The target was the nucleotidyltransferase domain-containing protein from Thiohalorhabdus denitrificans.

Target sequence: MVRTIASSPGQPIPERVQEVALLAAAAVREELGPGARVVWFGSWPRGQARPRSDLDLGVERDPAISPGELAKARERLEDLPTLYSVDLVDLGEAGPTLREEVEREGMAL

Starting nanobody, numbered sequentially rather than by an antibody scheme: QVQLQESGGGLVQAGGSLRLSCAASGSVFSGNLVGWYRQAPGKQREFVAISHGGVTAYAGSVKGRFTISRDNAKNTVYLQMNSLEPEDTAVYYCNVFANNEDYWGQGTQVTVSA

All structures and binding outcomes here were computed predictions, and none was measured experimentally.

## Variant 1: positions 31, 95 and 97

Gly31→Ser/Asn95→Arg/Phe97→Tyr was predicted to destabilize the complex severely. In the starting nanobody, Phe97 of CDR3 lay against target Arg16 and Leu83, while Asn95 grazed target Arg16 and Gly31 grazed target Pro81. The variant could not be placed with confidence. An arginine at 95 may have repelled target Arg16, but the three substitutions could not be judged separately. The starting design remained the parent sequence.

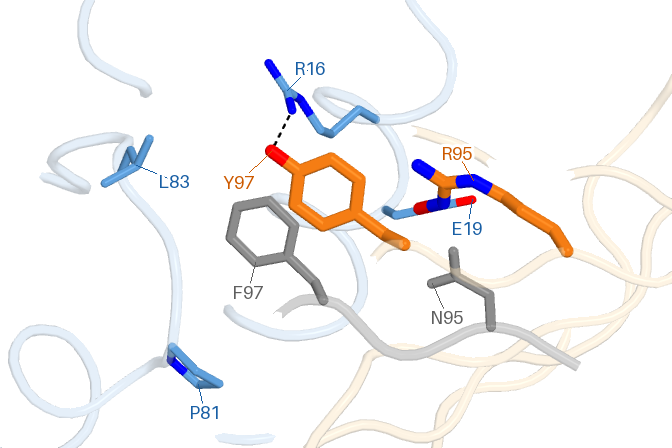
Phe97→Tyr and Asn95→Arg, with old side chains in gray, new ones in orange, and target Arg16, Glu19, Pro81 and Leu83 in blue. Only one of the repeated predictions is pictured each time, with dashes for its possible hydrogen bonds; some don't hold up in repeat predictions, and the text doesn't count them.

## Variant 2: position 31

Gly31→Asp was predicted to bind better and entered the parent sequence. Like the glycine, this CDR1 aspartate only brushed target Pro81, so its own contacts did not explain the gain. Elsewhere, binder Tyr37 gained a hydrogen bond to target Arg16, and binder His52 a backbone hydrogen bond with target Arg76, suggesting an indirect effect on how the nanobody sat.

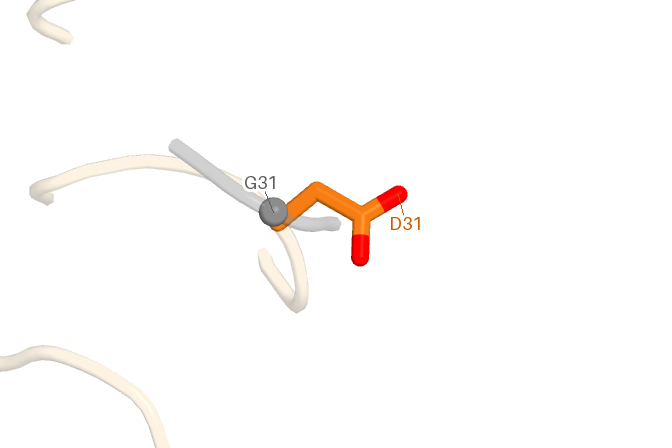
Gly31→Asp, with no target residue near enough to be drawn.

## Variant 3: position 33

With Leu33→Arg, predicted affinity was far lower, and the substitution was dropped. The CDR1 leucine had made light contact with target Arg16, Leu23, Pro81 and Thr82. The nanobody now docked differently, with Arg33 against the like-charged target Arg29. The original site, largely nonpolar and bordered by an arginine, probably could not accommodate a positive charge.

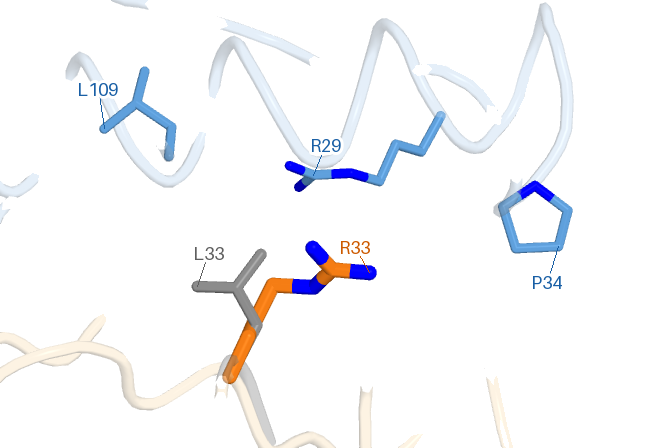
Leu33→Arg, with the earlier binder superimposed on the variant's pose beside target Arg29, Pro34 and Leu109.

## Variant 4: position 102

Asp102→Trp was predicted to be highly damaging and was not kept. The CDR3 aspartate had formed a salt bridge with target Arg16, and the variant had no reliable binding orientation. Losing the charge pair was a plausible cause, although the bulk of the indole may also have mattered.

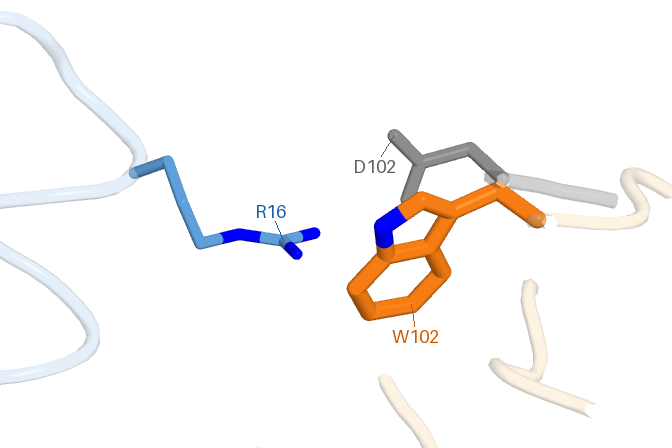
Asp102→Trp beside target Arg16, with the variant superimposed on the earlier design's pose.

## Variant 5: position 56

Thr56→Ala was predicted to stabilize the complex greatly and was carried forward. Both residues at this CDR2 position merely skimmed target Leu23 and Ala26, but binder Leu33 now rested against target Thr82. Removing the branched, polar side chain may have let the interface settle, though the contacts hardly accounted for so large a gain.

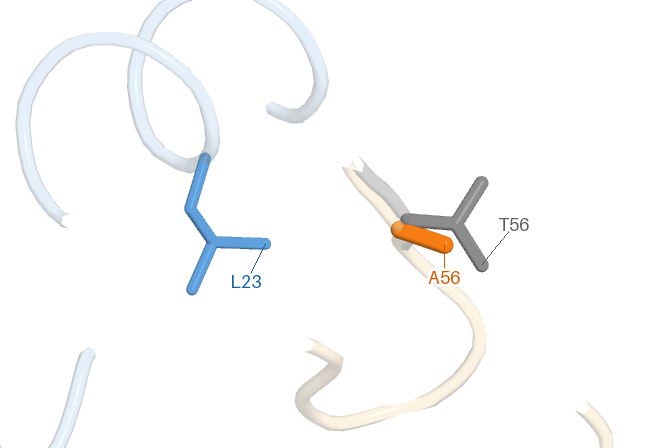
Thr56→Ala next to target Leu23.

## Variant 6: positions 32, 51 and 97

By the model, Asn32→Gly/Ser51→Phe/Phe97→Tyr was less likely to bind, so the parent sequence stood. Binder positions 32 and 51 kept their glancing contacts with target Pro81 and Leu23, respectively. The ring at 97 traded target Leu83 for Arg16, perhaps because its new hydroxyl preferred polar surroundings. Binder Leu33 also lost its packing against target Thr82, as did binder Ala57 against target Leu23. No single substitution could be blamed.

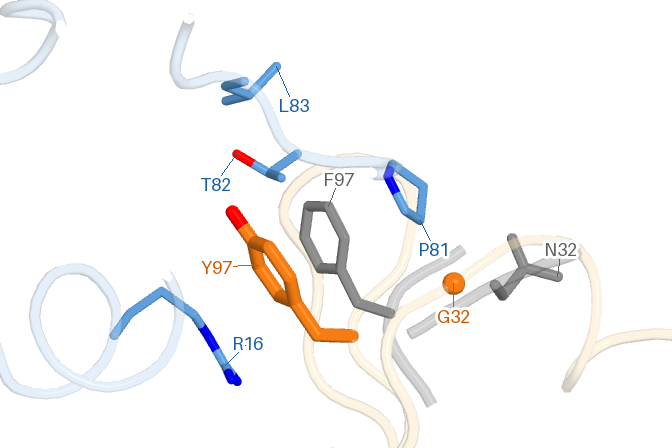
Phe97→Tyr and Asn32→Gly with target Arg16, Pro81, Thr82 and Leu83.

## Variant 7: position 58

Tyr58→Arg lowered predicted affinity and was discarded. The CDR2 tyrosine had just reached target Leu22, whereas the arginine found no consistent partner. Binder Ile50 gained packing against target Glu19, without a net benefit. An aromatic ring may have suited the neighboring leucine, or supported CDR2, better than a flexible, charged chain.

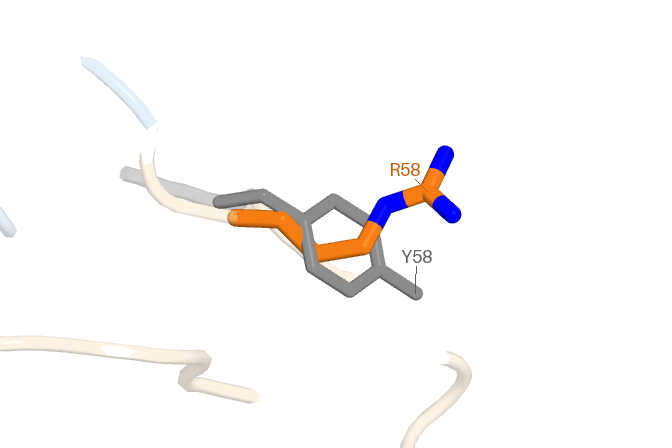
Tyr58→Arg, with no target residue within drawing distance.

## Variant 8: positions 53, 58 and 100

Gly53→Arg/Tyr58→Phe/Asn100→Val was predicted to be advantageous, and all three substitutions joined the parent sequence. Where Gly53 in CDR2 had only grazed target Arg76, the arginine formed a salt bridge with target Asp79. Phe58 kept the marginal contact with target Leu22, and Val100 offered target Leu83 a nonpolar neighbor in place of an amide.

The gain came despite binder Tyr37 losing its hydrogen bond to target Arg16 and binder Ala57 its packing against target Leu23. The salt bridge was an attractive explanation, but these substitutions were not tested individually.

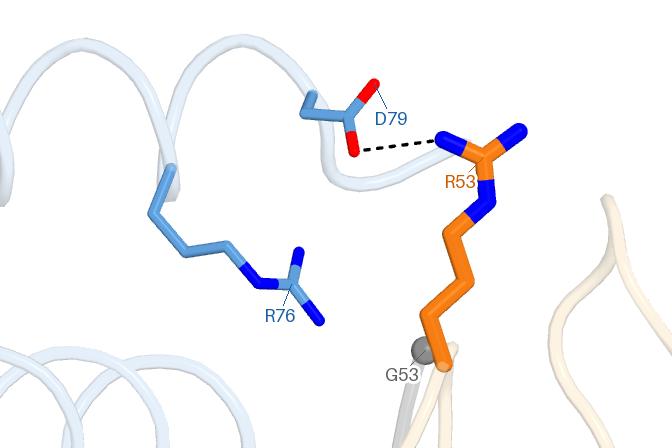
Gly53→Arg with target Arg76 and Asp79.

## Variant 9: position 57

Ala57→Leu was predicted to bind far worse and was set aside. The CDR2 alanine had sat against Leu22 on a target helix, and with leucine the model found no dependable arrangement. There was probably room for a methyl group there and little more.

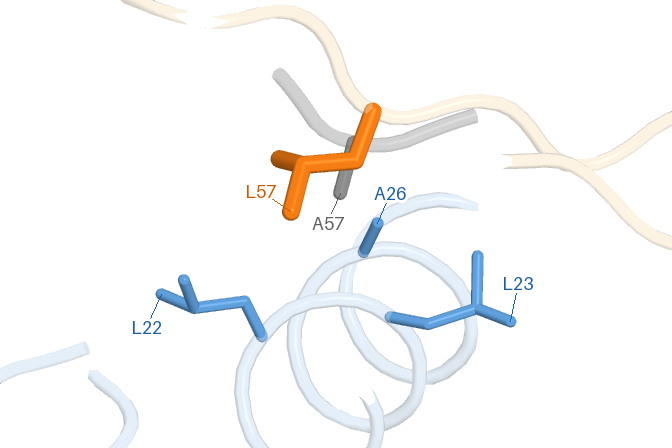
Ala57→Leu facing target Leu22, Leu23 and Ala26.

## Variant 10: position 50

Predicted affinity fell with Ile50→Val, so isoleucine stayed. Both side chains at this CDR2 position lay against target Leu23, and framework Phe47 of the binder gained contact with target Glu15. The contacts gave no clear cause, though valine, one carbon smaller, may have covered the leucine less fully.

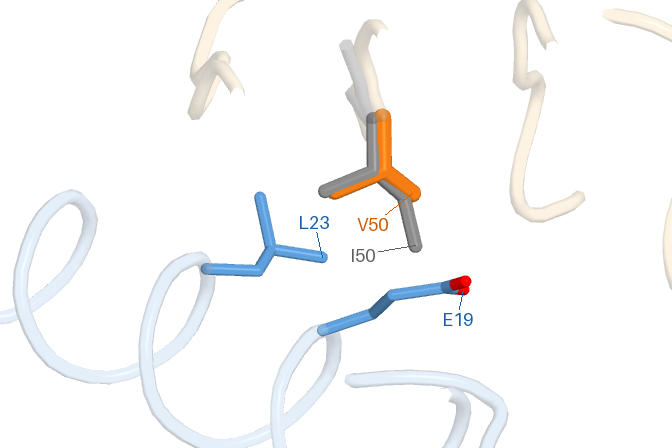
Ile50→Val with target Glu19 and Leu23.

## Variant 11: tryptophan at 52

His52→Trp was predicted to destabilize the complex and was not adopted. The CDR2 histidine had made both backbone and side-chain hydrogen bonds with target Arg76 while nestling against target Asp79, Leu80 and Pro81. Tryptophan touched the same residues without those bonds, and the salt bridge from binder Arg53 to target Asp79 disappeared. Packing, including a new contact from binder Phe47 to target Glu15, apparently could not replace these polar interactions.

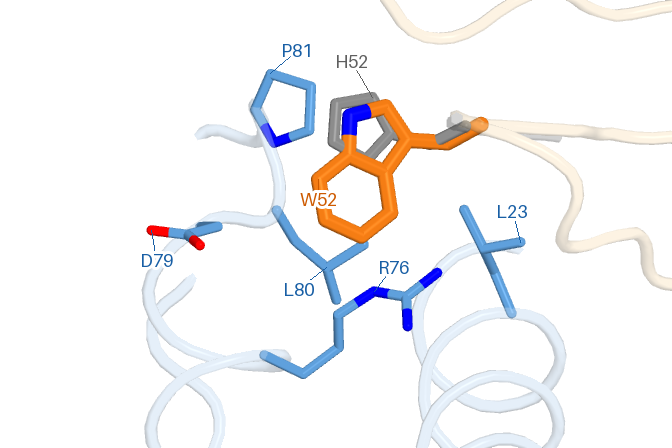
His52→Trp among target Leu23, Arg76, Asp79, Leu80 and Pro81.

## Variant 12: serine at 52

His52→Ser was predicted to bind worse, leaving the parent sequence unchanged. Of the histidine's target contacts, serine retained only Pro81, and binder Arg53 again lost its salt bridge. A small polar group seemed too short to span this stretch of the target.

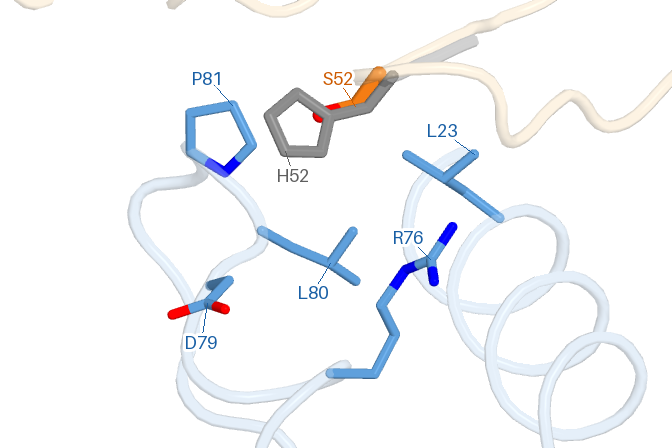
His52→Ser with target Leu23, Arg76, Asp79, Leu80 and Pro81.

## Variant 13: positions 31, 58 and 98

Asp31→Gly/Phe58→Tyr/Ala98→Lys was predicted to be damaging and was not retained. The two reversions kept their faint contacts with target Pro81 and Leu22, and neither residue at 98 engaged the target consistently. Binder Tyr37, Phe47 and Ala57 gained contacts with target Arg16, Glu15 and Leu23, respectively, while binder Leu33 and Phe97 lost theirs with target Thr82 and Leu83. This suggested an unfavorable shift from the target's loop toward its helix. Removing Asp31 may have contributed, given variant 2.

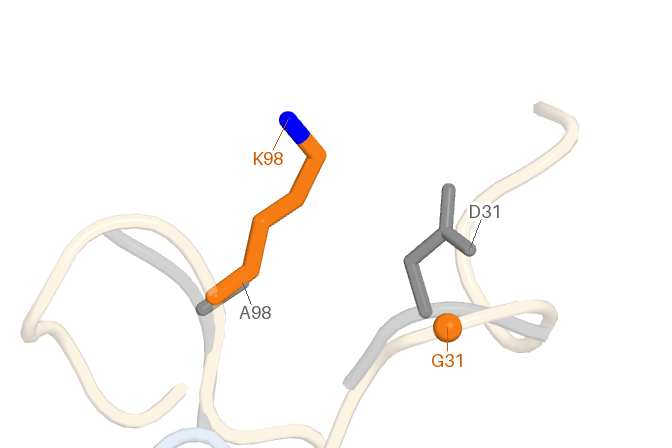
Asp31→Gly and Ala98→Lys, with no target residue close enough to appear.

## Variant 14: position 33

Leu33→Phe made the nanobody far less likely to bind, by the model, and leucine was kept. The ring preserved the leucine's packing against target Pro81 and Thr82 and also reached target Val20, Leu23 and Leu80, while binder Ile50 picked up target Glu19. These added contacts did not explain the loss, but the ring may have crowded the space between the target's helix and loop.

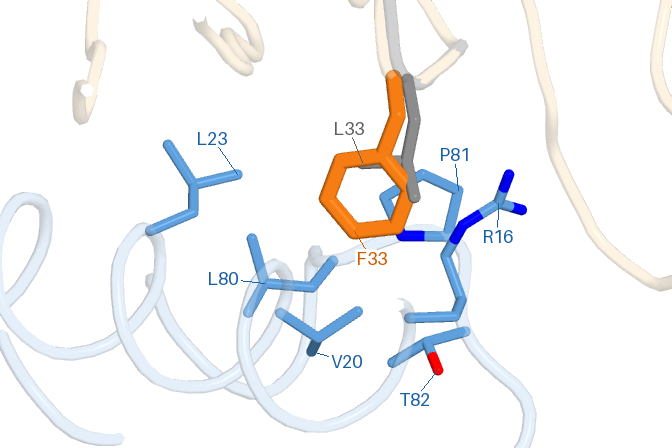
Leu33→Phe among target Arg16, Val20, Leu23, Leu80, Pro81 and Thr82.

## Variant 15: glutamate at 52

For His52→Glu, predicted affinity was much lower, and histidine remained. Glutamate held on to target Pro81 but lost the hydrogen bonds with target Arg76 and the packing against target Asp79 and Leu80. Although it might have paired with that arginine, no salt bridge formed, and repulsion from the nearby aspartate may have added to the cost.

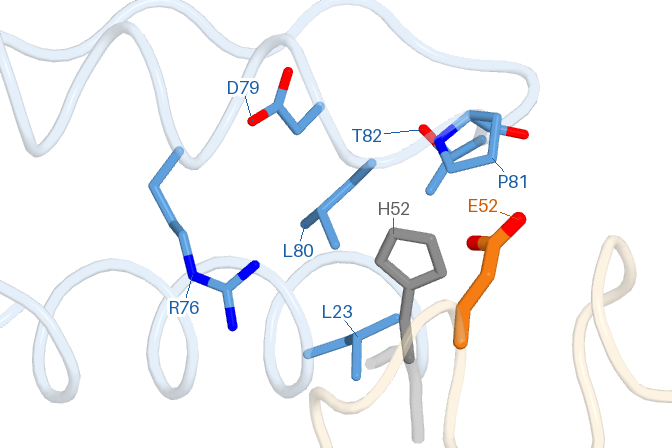
His52→Glu with target Leu23, Arg76 and Asp79 through Thr82.

## Variant 16: position 56

Ala56→Lys was predicted to bind worse and was not carried forward. Like alanine, lysine made only slight contact with target Leu23 and Ala26. Binder Phe47, Ile50 and Ala57 gained packing against target Glu15, Glu19 and Leu23, respectively, but binder Leu33 lost its hold on target Pro81 and Thr82. As in variant 13, gains around the helix seemed not to compensate for losses at the loop.

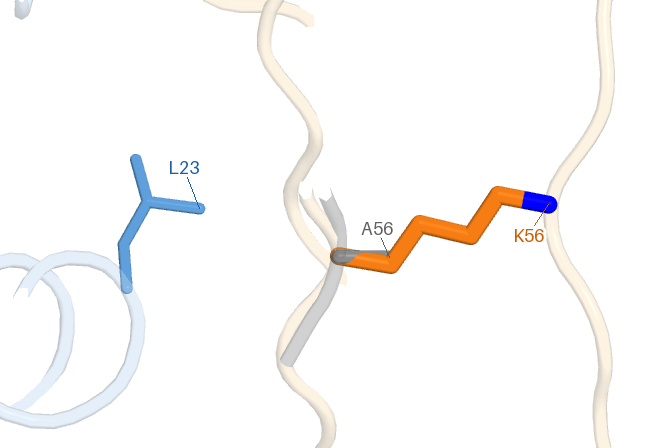
Ala56→Lys beside target Leu23.

## The final design and what the predictions favored

The best design was variant 8, which carried Gly31→Asp/Gly53→Arg/Thr56→Ala/Tyr58→Phe/Asn100→Val. It was predicted to bind far better than the starting nanobody, with a confidently modelled interface.

Final sequence: QVQLQESGGGLVQAGGSLRLSCAASGSVFSDNLVGWYRQAPGKQREFVAISHRGVAAFAGSVKGRFTISRDNAKNTVYLQMNSLEPEDTAVYYCNVFANVEDYWGQGTQVTVSA

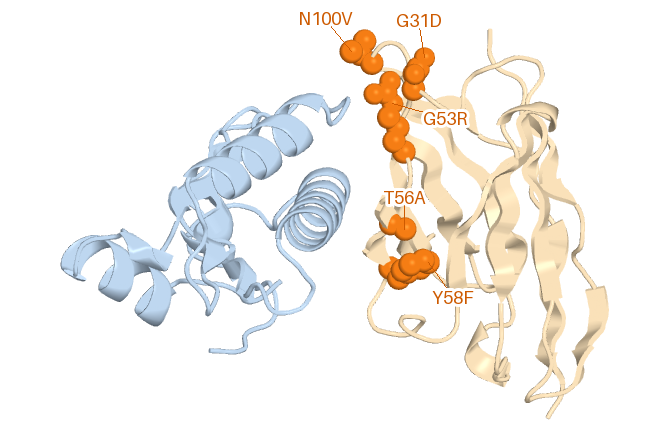
The whole final complex, with the target in pale blue, the binder in pale orange, and side chains that differ from the start as orange spheres.

The predictions favored a binder that held both the target's helix from Arg16 to Glu30 and its loop from Asp79 to Leu83. Along the helix, the nanobody's Phe47, Ile50, Val55 and Ala57 covered the nonpolar target residues Leu22, Leu23, Ala26 and Ala27, and framework Tyr37 hydrogen-bonded to target Glu19. At the loop, hydrophobic binder residues Leu33, Phe97 and Val100 met target Pro81, Thr82 and Leu83.

Polar contacts completed the fit. Binder His52, hydrogen-bonded to target Arg76, outperformed larger, smaller and acidic replacements, while binder Asp102 and Arg53 paired with target Arg16 and Asp79. At the margins, aspartate at binder position 31 and alanine at 56 were preferred, apparently for indirect reasons.

Within the binder, the predictions argued against extra bulk at 33 or 57, a shorter side chain at 50, positive charge at 33, 56 or 58, and exchanging the acid at 102 for a large aromatic. They favored side chains sized and charged to fit their site over those that simply touched more of the target.